The starting design is a nanobody of 118 residues, modelled against a largely helical surface of the bacterial ribonuclease VapC. Every structure described here is computed, and each effect on binding comes from a calculation on the modelled interface, not from an experiment.

Target sequence: MNVVDTSGWLAYFAGEPNAKHFAPALQTPQELVVPTVTLYEVFKVVLRESSESAALQAVAAMQKGTVVDLSPKLALAASKLSLQHALPMADAIILATAQAFEATLWTQDAHFKGLDGVKYVVKK

Starting nanobody sequence: QVQLQESGGGLVQAGGSLRLSCAGSGRLSDPDALAWFRQAPGKEREFVSSINRLYDLIVYRDSVKGRFTIARDNAANAVYLQMNSLKPEDTAVYYCAARDLLLSKSYWGQGTQVTVSS

Here is the predicted structure of the unmutated complex.
Amino acid sequence: MNVVDTSGWLAYFAGEPNAKHFAPALQTPQELVVPTVTLYEVFKVVLRESSESAALQAVAAMQKGTVVDLSPKLALAASKLSLQHALPMADAIILATAQAFEATLWTQDAHFKGLDGVKYVVKK
Amino acid sequence: QVQLQESGGGLVQAGGSLRLSCAGSGRLSDPDALAWFRQAPGKEREFVSSINRLYDLIVYRDSVKGRFTIARDNAANAVYLQMNSLKPEDTAVYYCAARDLLLSKSYWGQGTQVTVSS
Repeated sequence: MNVVDTSGWLAYFAGEPNAKHFAPALQTPQELVVPTVTLYEVFKVVLRESSESAALQAVAAMQKGTVVDLSPKLALAASKLSLQHALPMADAIILATAQAFEATLWTQDAHFKGLDGVKYVVKK
Repeated sequence: QVQLQESGGGLVQAGGSLRLSCAGSGRLSDPDALAWFRQAPGKEREFVSSINRLYDLIVYRDSVKGRFTIARDNAANAVYLQMNSLKPEDTAVYYCAARDLLLSKSYWGQGTQVTVSS
């Protein structure tokens, strides 16, 4: 099982240097879990920096994975992770989602560096 | 104290079947997720299947989908992995795992060996 955070999705869609590190997880949608907060973040970034047509295409590709909402129990777990690791709210929700599925979290966001279950790559 | 114990591993010919069992004990009677992982020699541990109780989802690794079935027996506090149409590449130590989300803890069994001969 894999979760890719907003930074990994954006690197993949933009063809950034690290896209090759995220591609295996993103090209196996049967094992991919997508938090709805990641849809929000990717859509917002692509809408601002490109177009609504591009943003709709991006989130359509993301929805080939298993999309999961922020449940009450997941929200509580995310709150604890936010305080424990000094994570912003969205990052904590994404990490909690990965933990709920025993998934690997793939990221280039340094907030996650060194955390259990995280495969972190330095942004190039 | 939570303990997980796998059983049902062994040697089987390609095309054969095995059923793995994982029994839990102690305080972990209602985990948020139950999963099977496997690890072949010299490889990283990989996901096989899970039951996520938070979302009522069952997920399979793509390479085992249609061949393996995960199921839970709440009365026995156990999870099973029915493995059909076994292939040599399924050879690994199989691990049961349970997740307690609010404690931020995963519990692992010691593993059971599955060997599929060609």

Residues are numbered sequentially along each chain, without an antibody numbering scheme. In CDR2, the binder's Y55 lies against the target's V68, S71 and F101 and hydrogen bonds to the backbone of D69, while the binder's N52 bonds to the backbone of A100. CDR3 lays L101 and L102 along the target helix bearing K73 to K80, and its R99, S104 and S106 make hydrogen bonds around the target's Q99 and E102. The binder's D32, in CDR1, forms a salt bridge with the target's K73, and the framework extends the interface to M1, E31 and K119. Replacements always refer to the binder, and each round is made on the running best and compared with it.

The first round tries A33V in CDR1, and predicted binding is reduced. The alanine only grazes the target's A100. Valine adds two methyl groups there, but the variant cannot be placed on the target with confidence, so the contacts offer no explanation. The starting design remains the running best.

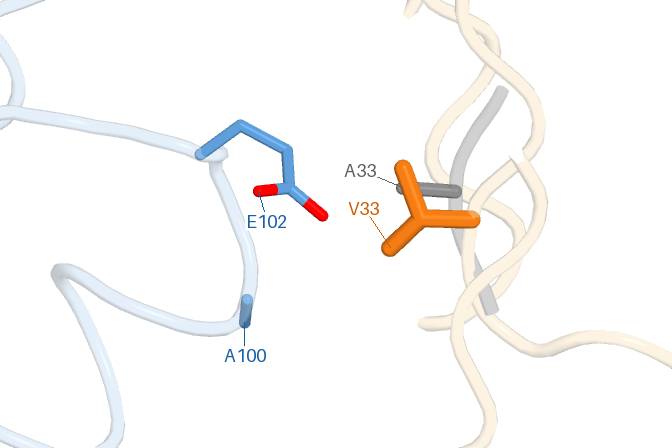
A33V beside the target's A100 and E102, with the old side chain in gray, the new one in orange and target residues in blue, as in all the close-ups. Here and below, any dashes link polar atoms that lie close in one sampled model; a bond that most other predictions lack is treated as absent in the text.

In round two, S106R in CDR3 improves predicted binding. The serine hydrogen bonds to the target's E102, whereas the longer, positively charged arginine rests against that glutamate and forms a salt bridge with it. The binder's R99 now pairs with E102 as well. Matching this acidic residue with positive charge appears to outweigh the losses, which include the salt bridge from the binder's E44 to the target's K119. S106R is carried forward.

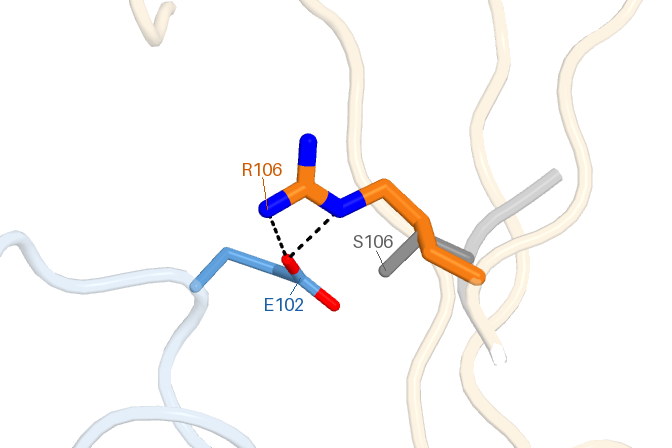
S106R and the target's E102.

Round three combines A33V+S104L, and predicted binding is improved. V33 now sits against the target's A100. In CDR3, position 104 gives up a hydrogen bond to the target's Q99, and the leucine settles on K80 and L81. The hydrocarbon stem of a lysine and a neighbouring leucine make a plausible seat for a nonpolar side chain. This round alone cannot divide the credit, although it shows that valine can be accommodated at position 33. Both replacements enter the running best.

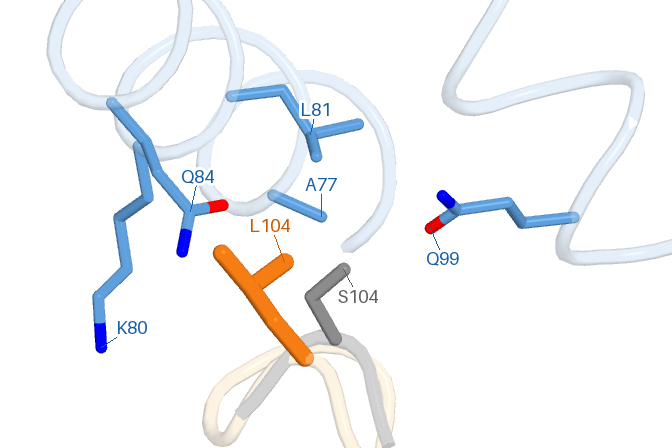
S104L among the target's A77, K80, L81, Q84 and Q99.

With R99H in round four, predicted binding is reduced. Histidine preserves this CDR3 position's hydrogen bond to the backbone of the target's Q99, but the salt bridge to E102 becomes an ordinary hydrogen bond. Histidine is shorter than arginine and mostly uncharged at neutral pH, so the lost charge pairing is a likely cause. R99 stays.

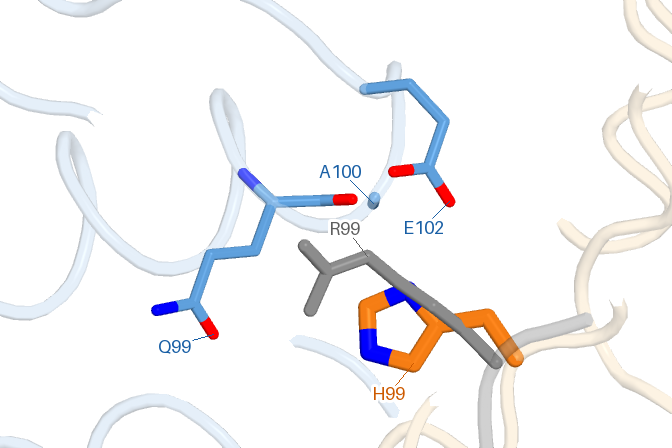
R99H with the target's Q99, A100 and E102.

Round five tests V33Y+Y55V, which sharply reduces predicted binding. No reliable bound arrangement emerges. The pair puts a large ring where valine meets the target's A100, and removes the ring that spans the target's V68, D69, S71 and F101. Crowding at the first site and lost coverage at the second are both possible, and neither replacement is kept.

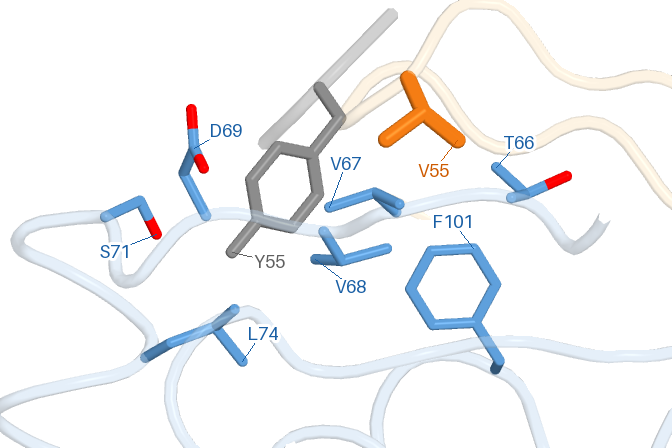
Y55V near the target's T66 to D69, S71, L74 and F101.

N52I+Y55N follows in round six, and predicted binding is greatly reduced. Isoleucine at this CDR2 position touches the target's F101, but its side chain cannot make a hydrogen bond, and the one to the A100 backbone disappears. N55 retains only F101 from the tyrosine's broad footprint and loses the bond to the D69 backbone. The binder's F47 also leaves the target's M1 and E102, suggesting a wider shift. The two effects cannot be separated, and the pair is discarded.

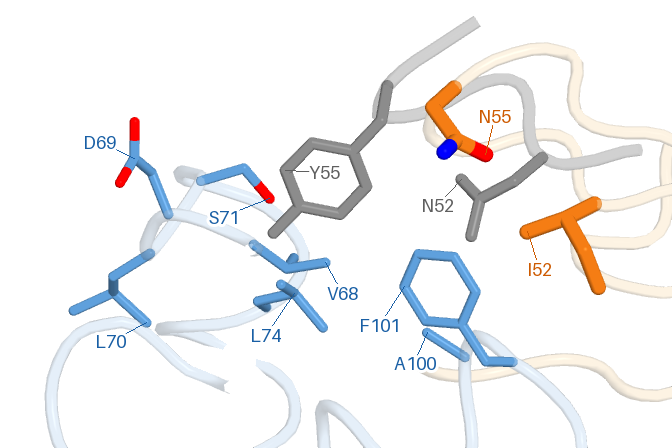
N52I+Y55N with the target's V68 to S71, L74, A100 and F101.

Round seven introduces V59T+R99S and gives reduced predicted binding. In CDR2, threonine keeps the valine's contact with the target's M1 but loses F101. S99 hardly reaches the target's E102, and both the salt bridge and the bond to the Q99 backbone are gone. This agrees with round four in favouring a long, charged side chain at position 99, though V59T may share the cost. The running best stands.

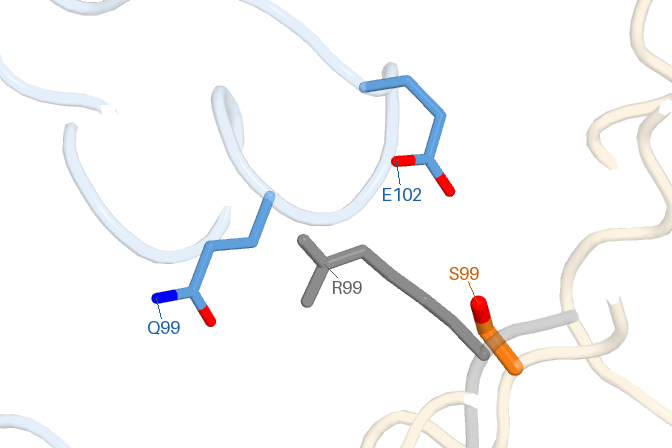
R99S and the target's Q99 and E102.

In round eight, L104F reduces predicted binding by a wide margin. Phenylalanine keeps the leucine's contacts with the target's K80 and L81 and adds A77, while the binder's L101 and L102 regain contacts of their own. These gains do not explain the result. A rigid, flat ring may simply fit this helical surface less well than a smaller, branched side chain. Leucine is retained.

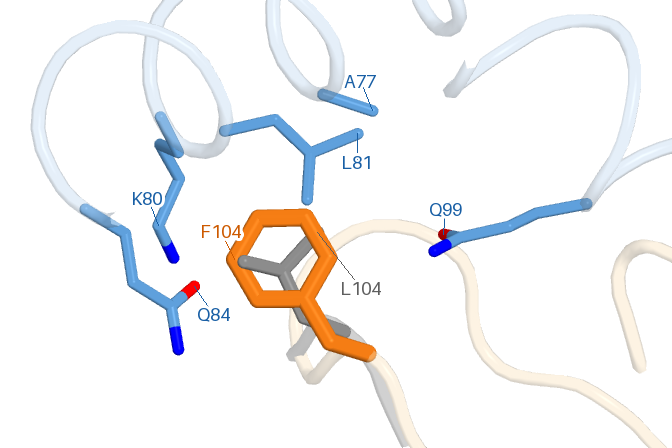
L104F among the target's A77, K80, L81, Q84 and Q99.

Round nine makes the single replacement Y55E, and predicted binding is strongly reduced. The variant has no dependable placement on the target. Glutamate would remove the aromatic surface that covers the target's V68 and F101 and bring a negative charge near D69, either of which could be costly. Y55 remains.

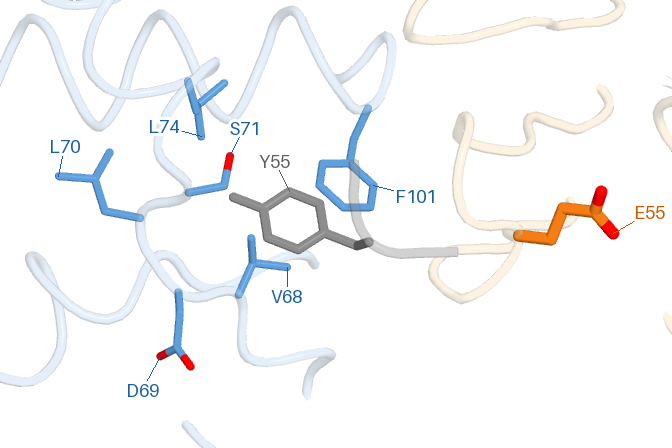
Y55E, laid onto the earlier design's pose, with the target's V68 to S71, L74 and F101.

L104S, in round ten, restores the original serine, and predicted binding is reduced. The hydrogen bond to the target's Q99 returns, while the contacts with K80 and L81 vanish. Because V33 is still present, this comparison isolates the leucine's contribution and suggests that covering the nonpolar patch is worth more than the hydrogen bond. The running best keeps L104.

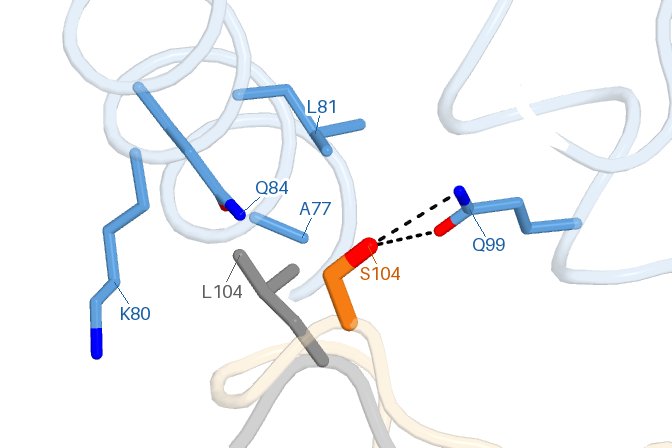
L104S with the target's A77, K80, L81, Q84 and Q99.

For Y55L+V59T in round eleven, predicted binding is reduced. T59 here keeps both of the valine's partners, the target's M1 and F101. L55 holds on to F101 but loses V68, S71 and D69, including the backbone hydrogen bond. The contacts therefore point mainly to position 55, where nonpolar character alone seems a poor substitute for tyrosine's reach and hydroxyl group, although neither replacement is isolated. Neither is carried forward.

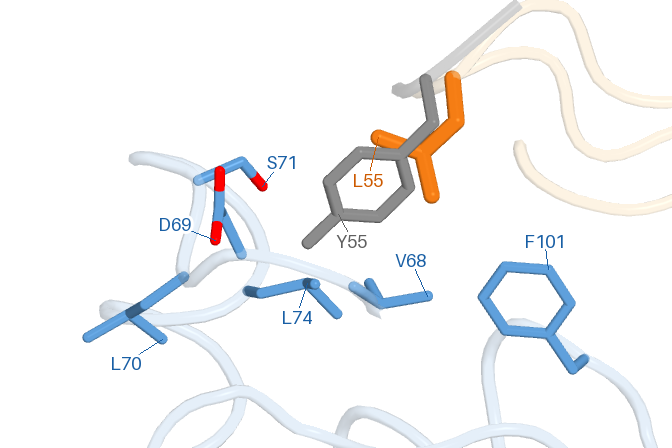
Y55L beside the target's V68 to S71, L74 and F101.

Round twelve pairs L103E+L104N in CDR3, reducing predicted binding. Position 103 has no lasting contact with the target as either leucine or glutamate. The polar N104 still touches the target's L81 but no longer lies against K80. Poorer coverage of this patch would fit round ten, though the new charge could also affect the loop. Both leucines stay.

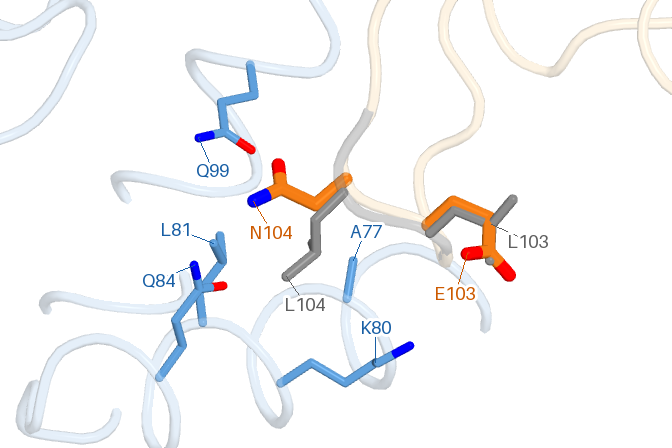
L103E+L104N with the target's A77, K80, L81, Q84 and Q99.

Round thirteen tries L104N+R106S, and predicted binding is much reduced. The modelled complex is too uncertain for new contacts to be assigned. The pair removes both the leucine that covers the target's K80 and L81 and the arginine that bridges to E102. Each is favoured by an earlier single replacement, so their joint loss plausibly leaves CDR3 poorly anchored. The variant is set aside.

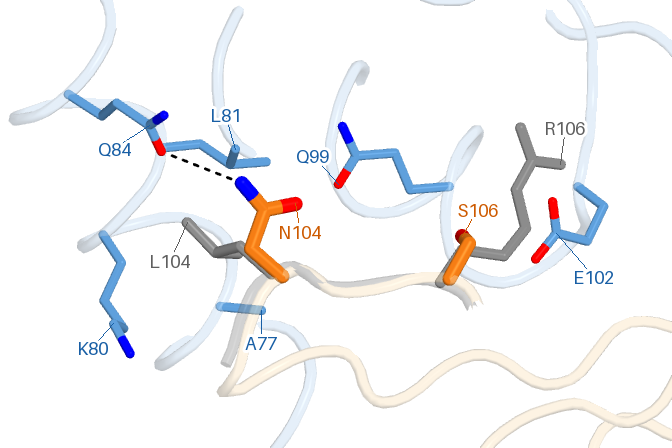
L104N+R106S with the target's A77, K80, L81, Q84, Q99 and E102.

With L57K in CDR2, round fourteen yields improved predicted binding. Lysine keeps the leucine's contact with the target's F101 and extends to T66. Its long hydrocarbon stem can lie against a ring while the charged tip remains free to face water, which may suit this site. Elsewhere, the binder's E44 recovers its salt bridge to the target's K119 and Y55 gains contact with L74, so some of the benefit may be indirect. L57K joins the running best.

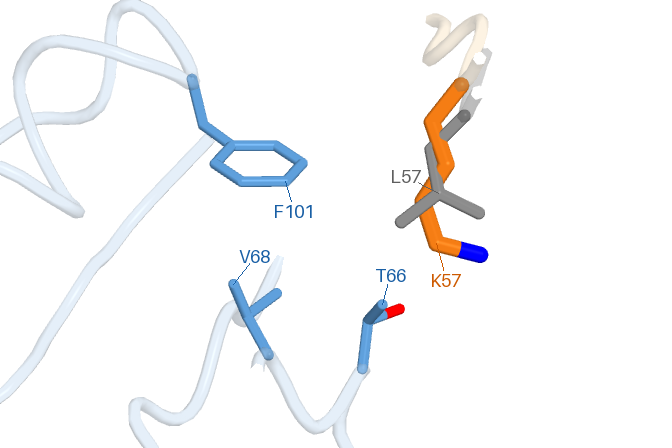
L57K with the target's T66, V68 and F101.

In round fifteen, P31M+L54V improves predicted binding. Position 31 in CDR1 makes no persistent target contact before or after. In CDR2, L54 lies against the target's K73 and L74, whereas the shorter valine only brushes these and S71, and the binder's Y55 loses hydrogen bonding to S71. The contacts do not account for the gain. Removing a proline and trimming a side chain might let the loops settle differently, but neither replacement can be credited alone. Both are kept.

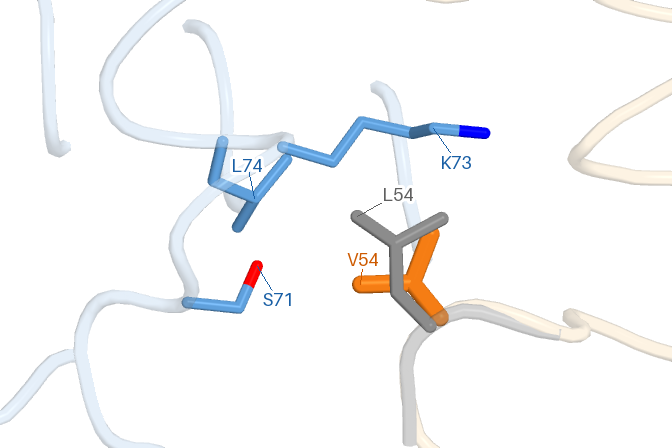
L54V near the target's S71, K73 and L74.

The overall best design carries P31M+A33V+L54V+L57K+S104L+S106R. Its predicted binding is greatly improved over the start, and its interface is modelled with confidence. In this model the binder's R106 forms salt bridges with both E102 and D116 of the target, while K57 rests on F101 without a steady contact to T66.

Final nanobody sequence: QVQLQESGGGLVQAGGSLRLSCAGSGRLSDMDVLAWFRQAPGKEREFVSSINRVYDKIVYRDSVKGRFTIARDNAANAVYLQMNSLKPEDTAVYYCAARDLLLLKRYWGQGTQVTVSS

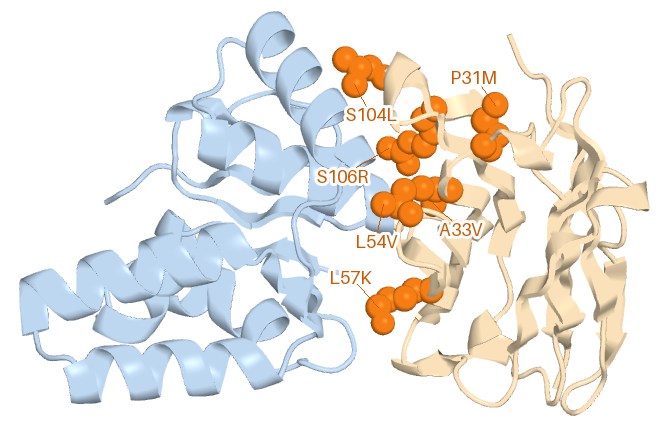
The whole final complex, with the target in pale blue, the binder in pale orange and the side chains that differ from the start as orange spheres.

For this target, the predictions favour a binder that combines well-fitted nonpolar contacts with positive charge around E102. They favour tyrosine at binder position 55, spanning the target's V68 and F101 and bonding to the D69 backbone; arginines at 99 and 106, paired with the target's E102; and leucine at 104, over the target's K80 and L81. Lysine suits position 57, beside the target's F101. The binder's D32, N52, L101 and L102 hold contacts from start to finish, although none is tested alone, and the support for M31, V33 and V54 comes only from combinations. The predictions argue against smaller or acidic residues at 55, shorter uncharged ones at 99 and 106, and either a polar side chain or phenylalanine at 104, where a fitting shape appears to matter more than added contact.